# Nanobody variants against a RelE/StbE family toxin

The target is a type II toxin-antitoxin system mRNA interferase toxin of the RelE/StbE family, from Methanomicrobiales.

Target sequence: MTKIEIKRDVERYLEKNLSIAEDIIDKIKKCLGEYLFVNINSCNKHELKGNCKGFWRLHVPHDHVVIYVIEGAEPNRYAAVLKIMTEKKYHNWLKSC

Starting nanobody, numbered sequentially rather than by an antibody scheme: EVQLVESGGGVVQPGGSLRLSCAASGFLFSIYIMYWYRQAAGIERELIASISSGGSTKYADSVKGRFTISRDNSENTMYLQMNSLRAEDTGLYYCVKVNTLSDYPSTDEDDLHWGQGTLVTVSS

In silico complex, binder last:
């Protein structure tokens, strides 16, 4: 289990979308807390490429994607969740990478 | 910004009751673990109660059976009901937010955000 930081912008998004927030938070806890460095089929995680190298994305329920980075130093590396967006908005955002 | 404002402290006789409140703002209260800490003069801060986002609770042995932590996520408020108060319960009571989002509670100082505290005095 590793800690997870959630940036205020992501919290604000979830505050405005409470009907989906619990499912999204549950996925973040599983995939970025319990399985941050372990590849499991239910956690669709990838490091991004090009100008976005160093950012990671995780697919979460309700057709959303979170963008995160890995912070800290060994052995205490952890995820900082920077952005959340719909899958459609994510694919448009990727064009700037 | 994260703000935690405690209230409800005061002077009470042994055996009495108090109810503390913590008004929270500046963060999504419902997804974080919250703590009550206390500090008596000359003693290190003591974690006395915790409540998870889902409402699961844990207590220090020193308060178990006498104190009850609760939360109202719709009002962004945490409470501590203190019954059967004793002189040794005298101290400054802090509302604390756990900054990290995890199922495992942390007491690492870097993971905690502290309120200013409310004073409870149990006078014999």
């Amino acid at each position: 289990m590793t800690k997870i930081e959630i940036k205020r912008d992501v919290e604000r998004y979830l505050e405005k979308n409470l009907s989906i927030a619990e499912d999204i938070i549950d996925k973040i806890k599983k995939c970025l807390g319990e399985y941050l460095f372990v590849n499991i089929n239910s956690c669709n995680k990838h490091e991004l490429k090009g100008n976005c190298k160093g950012f990671w994305r995780l697919h979460v329920p309700h057709d959303h994607v979170v963008i995160y980075v890995i912070e800290g130093a060994e052995p205490n590396r952890y995820a900082a969740v920077l952005k959340i967006m719909t899958e459609k908005k994510y694919h448009n955002w990727l064009k700037s990478c | 910004e994260v703000q935690l404002v405690e209230s409800g402290g005061g002077v009470v006789q042994p055996g009495g009751s108090l109810r503390l409140s913590c008004a929270a703002s500046g963060f999504l209260f419902s997804i974080y673990i919250m703590y009550w800490y206390r500090q008596a003069a000359g003693i290190e801060r003591e974690l006395i109660a915790s409540i998870s986002s889902g409402g699961s609770t844990k207590y220090a042995d020193s308060v178990k059976g006498r104190f009850t932590i609760s939360r109202d996520n719709s009002e962004n408020t945490m409470y501590l009901q203190m019954n059967s108060l004793r002189a040794e319960d005298t101290g400054l009571y802090y509302c604390v937010k756990v900054n990290t989002l995890s199922d495992y509670p942390s007491t690492d100082e870097d993971d905690l955000h502290w309120g200013q505290g409310t004073l409870v005095t149990v006078s014999s």

All structures and binding outcomes here are computed predictions, not measurements.

## 1. Y32A and N99T

The Y32A, N99T mutant, compared with the starting design, is predicted to have much lower affinity for the target. Binder Y32, in CDR1, lies against target E11 and hydrogen bonds to it, while binder N99, in CDR3, only grazes target I4. The mutant cannot be placed reliably on the target. Losing the tyrosine is a plausible cause, but the two changes are not tested separately. Neither is kept.

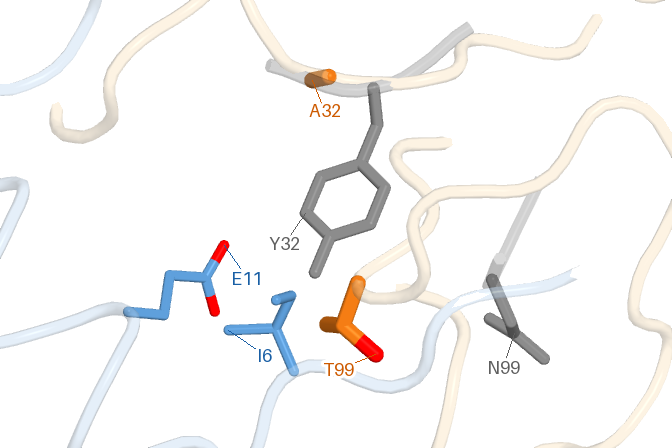
Y32A and N99T near target I6 and E11, with old side chains in gray, new ones in orange and target residues in blue. Throughout, dashed lines are the polar contacts of just the one model drawn; the discussion ignores those that don't recur across predictions.

## 2. Y32L

Our model suggests that Y32L hinders recognition of the target. Leucine retains some bulk but has neither a ring to lay against target E11 nor a hydroxyl to bond with it. That may be why no dependable binding arrangement emerges. The starting design remains the best so far.

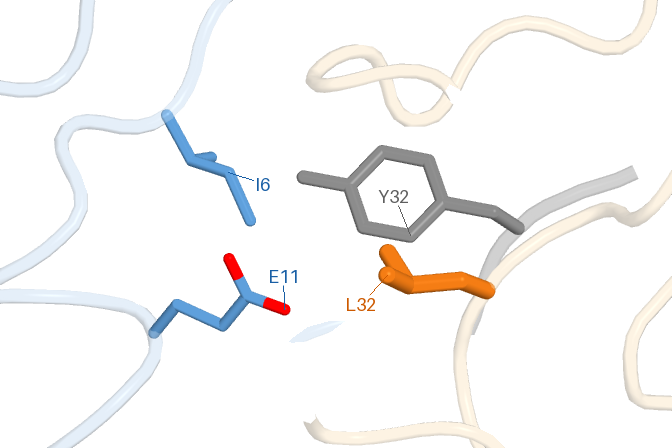
Y32L with target I6 and E11.

## 3. L28F

Modelling L28F suggests better binding to the target. Binder L28, in CDR1, makes a backbone hydrogen bond to target E11 and rests against E11 and E15. Phenylalanine preserves all of this and also reaches target L14, L18 and A21. The larger ring probably covers a hydrophobic patch on the target's helices that leucine leaves exposed. L28F is carried forward.

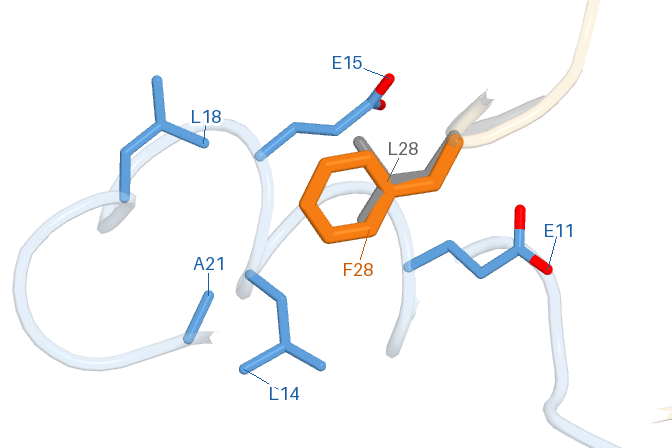
L28F with target E11, L14, E15, L18 and A21.

## 4. F28N

The predicted grip of the F28N mutant on the target loosens sharply. Where the binder's phenylalanine meets target L14, L18 and A21, asparagine offers a short, polar amide, and the complex no longer has a trustworthy geometry. An amide is likely a poor partner for these nonpolar side chains. F28 stays.

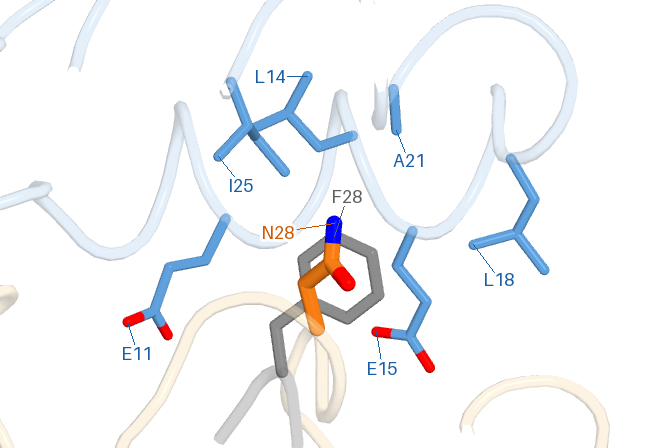
F28N with target E11, L14, E15, L18, A21 and I25.

## 5. F28R

The change is F28R, and the binder's expected hold on the target is far looser. Arginine could in principle pair with target E11 or E15, both of which the phenylalanine touches, but the mutant finds no convincing position. The nonpolar contact with target L14, L18 and A21 seems to matter more than matching the nearby charges. The change is dropped.

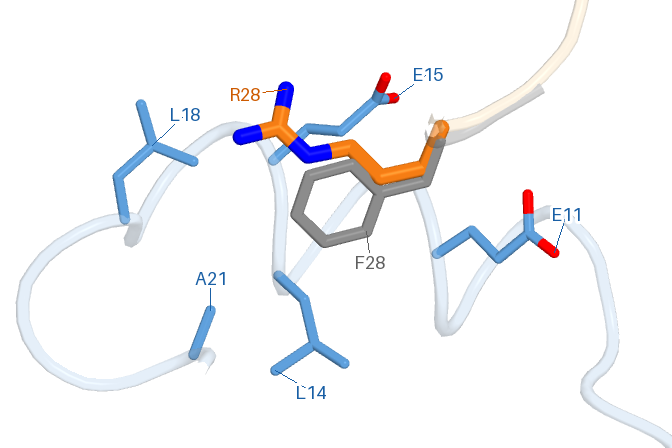
F28R, laid onto the earlier design's pose, with target E11, L14, E15, L18 and A21.

## 6. Y32H

Y32H, compared with the best design so far, is predicted to reduce affinity for the target. Like tyrosine, histidine sits against target E11 and hydrogen bonds to it, so the contacts do not explain the loss. Unlike leucine, it does preserve a defined complex, which suggests that a ring able to hydrogen bond is useful here. Y32 is retained.

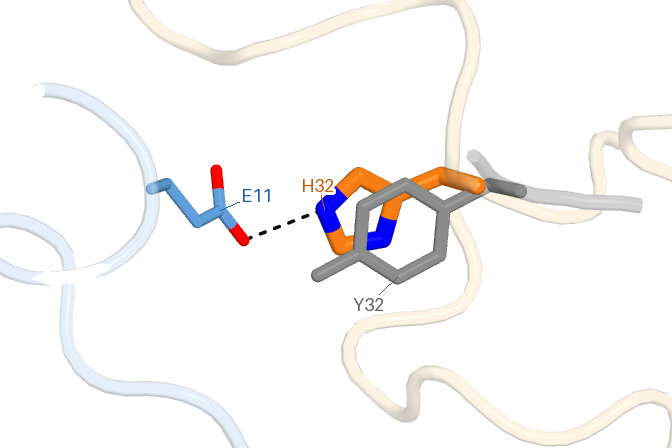
Y32H with target E11.

## 7. G26L

Our model suggests that G26L has little effect on recognition of the target. In the best design so far, this CDR1 glycine only brushes target R8. The leucine forms a backbone hydrogen bond to R8, and binder L101 gains packing against target I4. Glycine makes such a bond in the starting design too, so the side chain appears to add little. G26 stays.

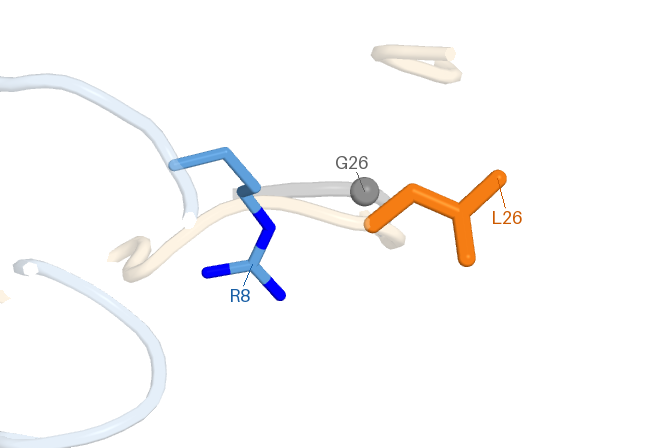
G26L with target R8.

## 8. F28I

Modelling F28I suggests much poorer binding to the target. Phenylalanine spans the target surface from E11 to A21, whereas the isoleucine mutant has no reliable placement. Hydrophobicity alone thus appears insufficient. Isoleucine is shorter than phenylalanine and branches closer to the backbone than leucine, so both reach and shape may count against it. It is not kept.

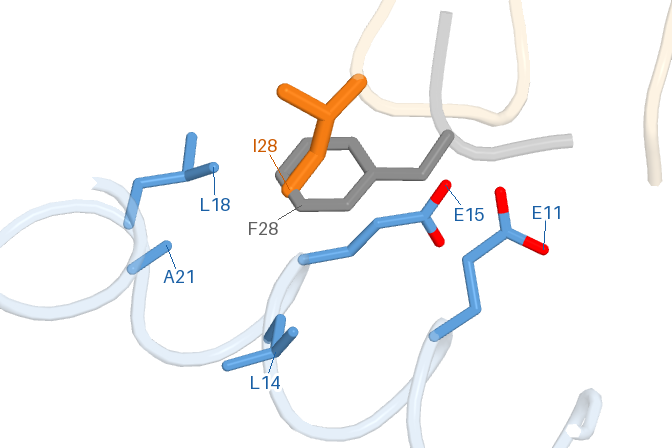
F28I with target E11, L14, E15, L18 and A21.

## 9. F28W

The computed grip of the F28W mutant on the target loosens. Tryptophan keeps the backbone hydrogen bond to target E11 and still touches E11, L14, E15 and L18, but it trades target A21 for I25. Binder I31 meanwhile loses its own contact with I25. The bigger ring seems to suit the patch chemically while displacing a neighbour. F28 remains.

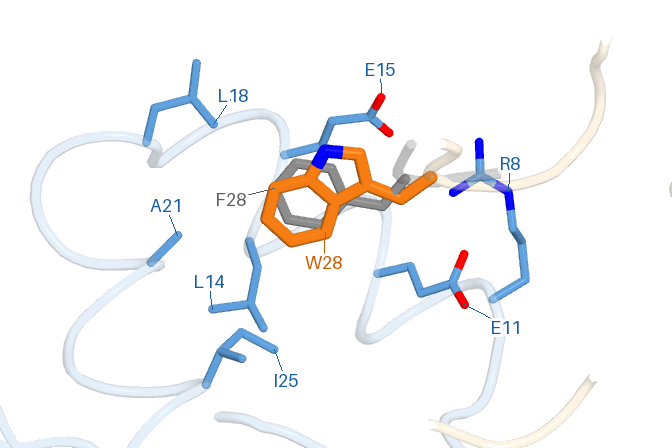
F28W with target R8, E11, L14, E15, L18, A21 and I25.

## 10. F28K

With F28K, the binder's predicted hold on the target is much looser. The ring's contacts give way to an uncertain arrangement, as they do with arginine. A flexible chain ending in a charge probably cannot cover target L14, L18 and A21 as a flat nonpolar ring does, even with glutamates close by. The change is discarded.

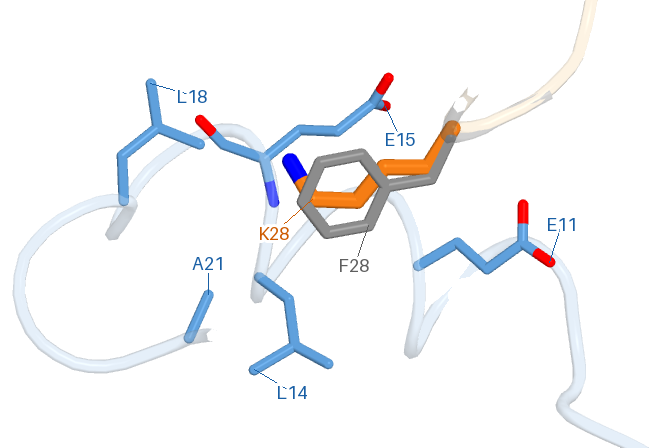
F28K, laid onto the earlier design's pose, with target E11, L14, E15, L18 and A21.

## 11. L101F

L101F, compared with the best design so far, is predicted to reduce affinity greatly. Binder L101, in CDR3, hydrogen bonds backbone to backbone with target I4 and sets its side chain against target I6 and I25. With phenylalanine, it is unclear how the binder sits at all. The space between the target's N-terminal loop and the helix bearing I25 may be too tight for a ring. L101 stays.

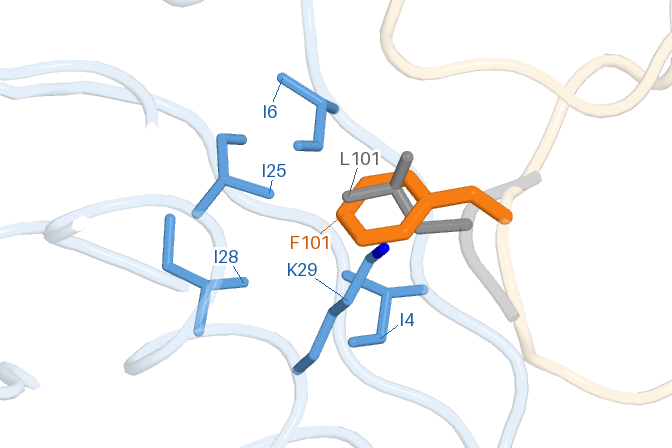
L101F with target I4, I6, I25, I28 and K29.

## 12. S53M

Our model suggests that S53M hinders recognition of the target. Binder S53, in CDR2, hydrogen bonds to target K29. Methionine gives up that bond and leans on target E22 and I25, while binder T100 picks up contact with target E5. The added packing apparently does not repay the loss of a small polar partner for the lysine. S53 is retained.

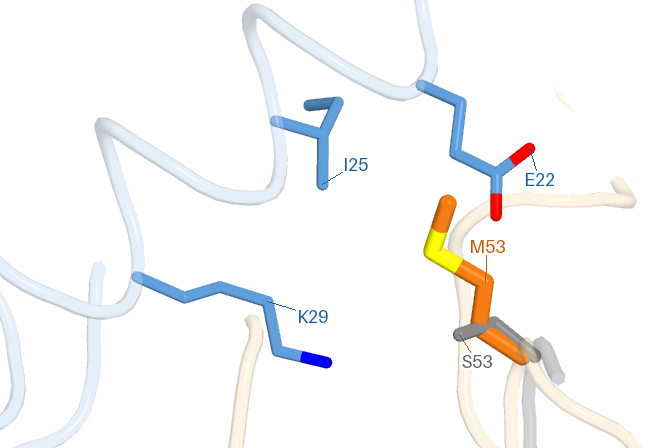
S53M with target E22, I25 and K29.

## 13. Y32L with F28 present

Modelling Y32L, now in the design carrying F28, suggests far poorer binding to the target. The tyrosine's hydrogen bond and packing with target E11 again give way to an unresolved complex. The binder's broader contact through F28 does not seem to make Y32 dispensable, and the tyrosine stays.

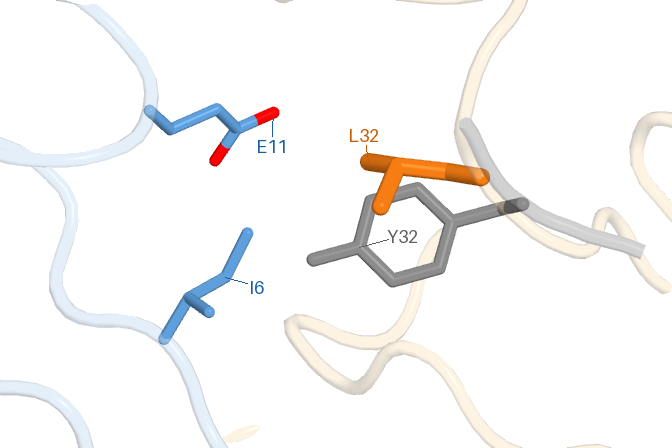
Y32L with target I6 and E11.

## 14. S102V and Y104E

The predicted grip of the S102V, Y104E mutant on the target tightens. Both positions are in CDR3, where S102 has only marginal contact with target M1 and Y104 rests against it. Afterwards, binder V102 lies against target K3, binder E104 has no lasting contact, and binder T100 extends to target E5.

Valine may suit the hydrocarbon stem of the lysine, and a negative charge may be welcome near the target's N-terminus, but neither change can be credited alone. Both are carried forward.

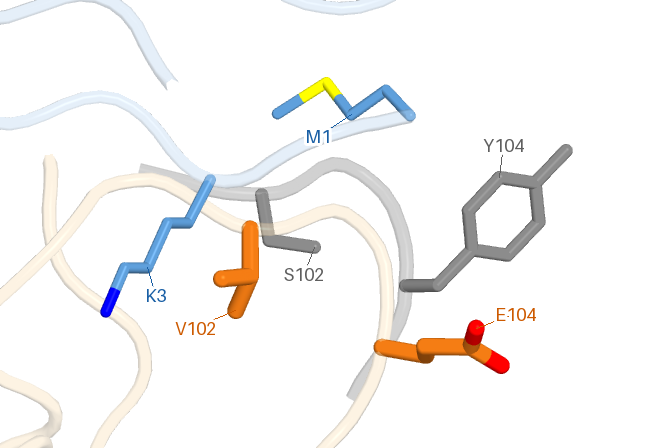
S102V and Y104E with target M1 and K3.

## 15. I33M

The change is I33M, and the binder's modelled hold on the target is tighter. Neither residue at this CDR1 position touches the target consistently, so the contacts offer no explanation. Methionine might help position the binding loops, though that is conjecture. I33M joins the best design so far.

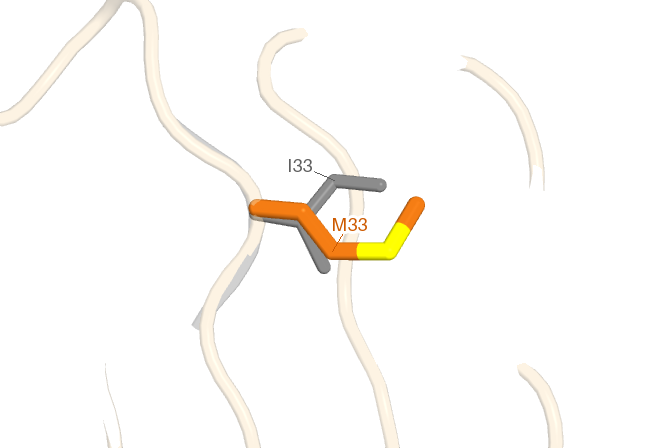
I33M, with no target residue close enough to be drawn.

## 16. T100I

T100I, compared with the best design so far, is predicted to reduce affinity sharply. Binder T100, in CDR3, runs alongside target K3, I4 and E5. Isoleucine keeps K3 and I4 but loses E5, a modest difference for so large a drop. Replacing a hydroxyl with a bulkier nonpolar group may spoil the fit against the target loop's polar backbone. T100 stays.

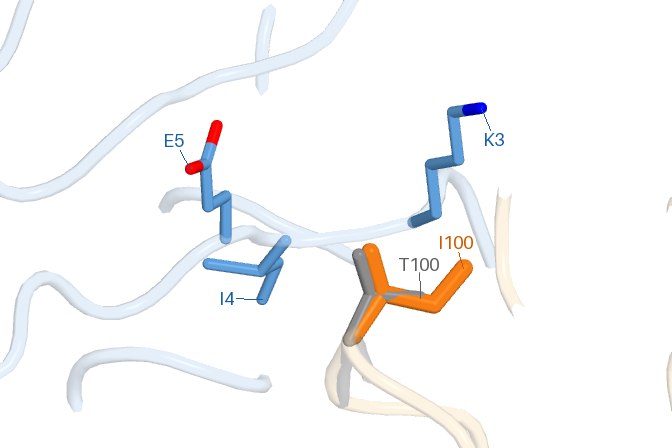
T100I with target K3, I4 and E5.

## The best design

The best design overall is mutant 15, which carries L28F, I33M, S102V and Y104E. It is predicted to bind far better than the starting design, and its interface is modelled with confidence.

Final sequence: EVQLVESGGGVVQPGGSLRLSCAASGFFFSIYMMYWYRQAAGIERELIASISSGGSTKYADSVKGRFTISRDNSENTMYLQMNSLRAEDTGLYYCVKVNTLVDEPSTDEDDLHWGQGTLVTVSS

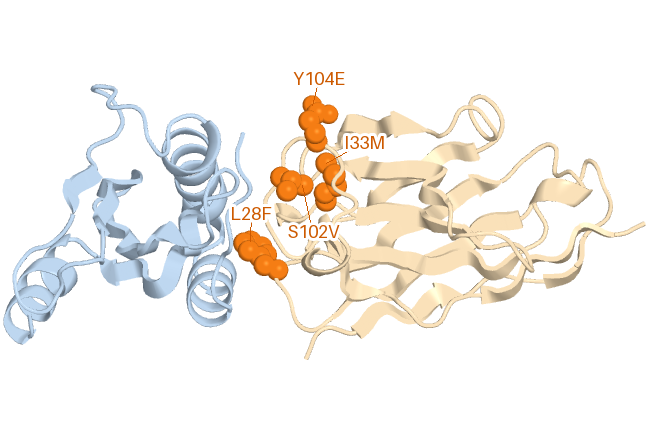
The whole final complex, with the target in pale blue, the binder in pale orange and the side chains that differ from the start as orange spheres.

## What this target wants from a binder

In CDR1, the predictions favor two aromatic side chains. Phenylalanine at binder position 28 covers target L14, L18 and A21, and does better than the smaller leucine or the larger tryptophan. Asparagine, arginine, lysine and isoleucine are all strongly disfavored there. Position 32 prefers tyrosine, which both lies against target E11 and hydrogen bonds to it. Leucine and even histidine fall short.

In CDR3, they favor compact residues along the target's N-terminal loop. Threonine suits position 100, and leucine at 101 pairs its backbone with target I4 while touching I6, I25 and K29. The bulkier isoleucine at 100 and phenylalanine at 101 are best avoided. Binder V102 and E104 are favored as a pair, while binder D103 meets target M1 and binder D111 forms a salt bridge with target K3, though these two aspartates are never varied.

Elsewhere, the predictions prefer serine to methionine at binder position 53, where it hydrogen bonds to target K29, and methionine to isoleucine at 33 despite the lack of steady contact. Position 26 meets target R8 through its backbone and accepts either glycine or leucine.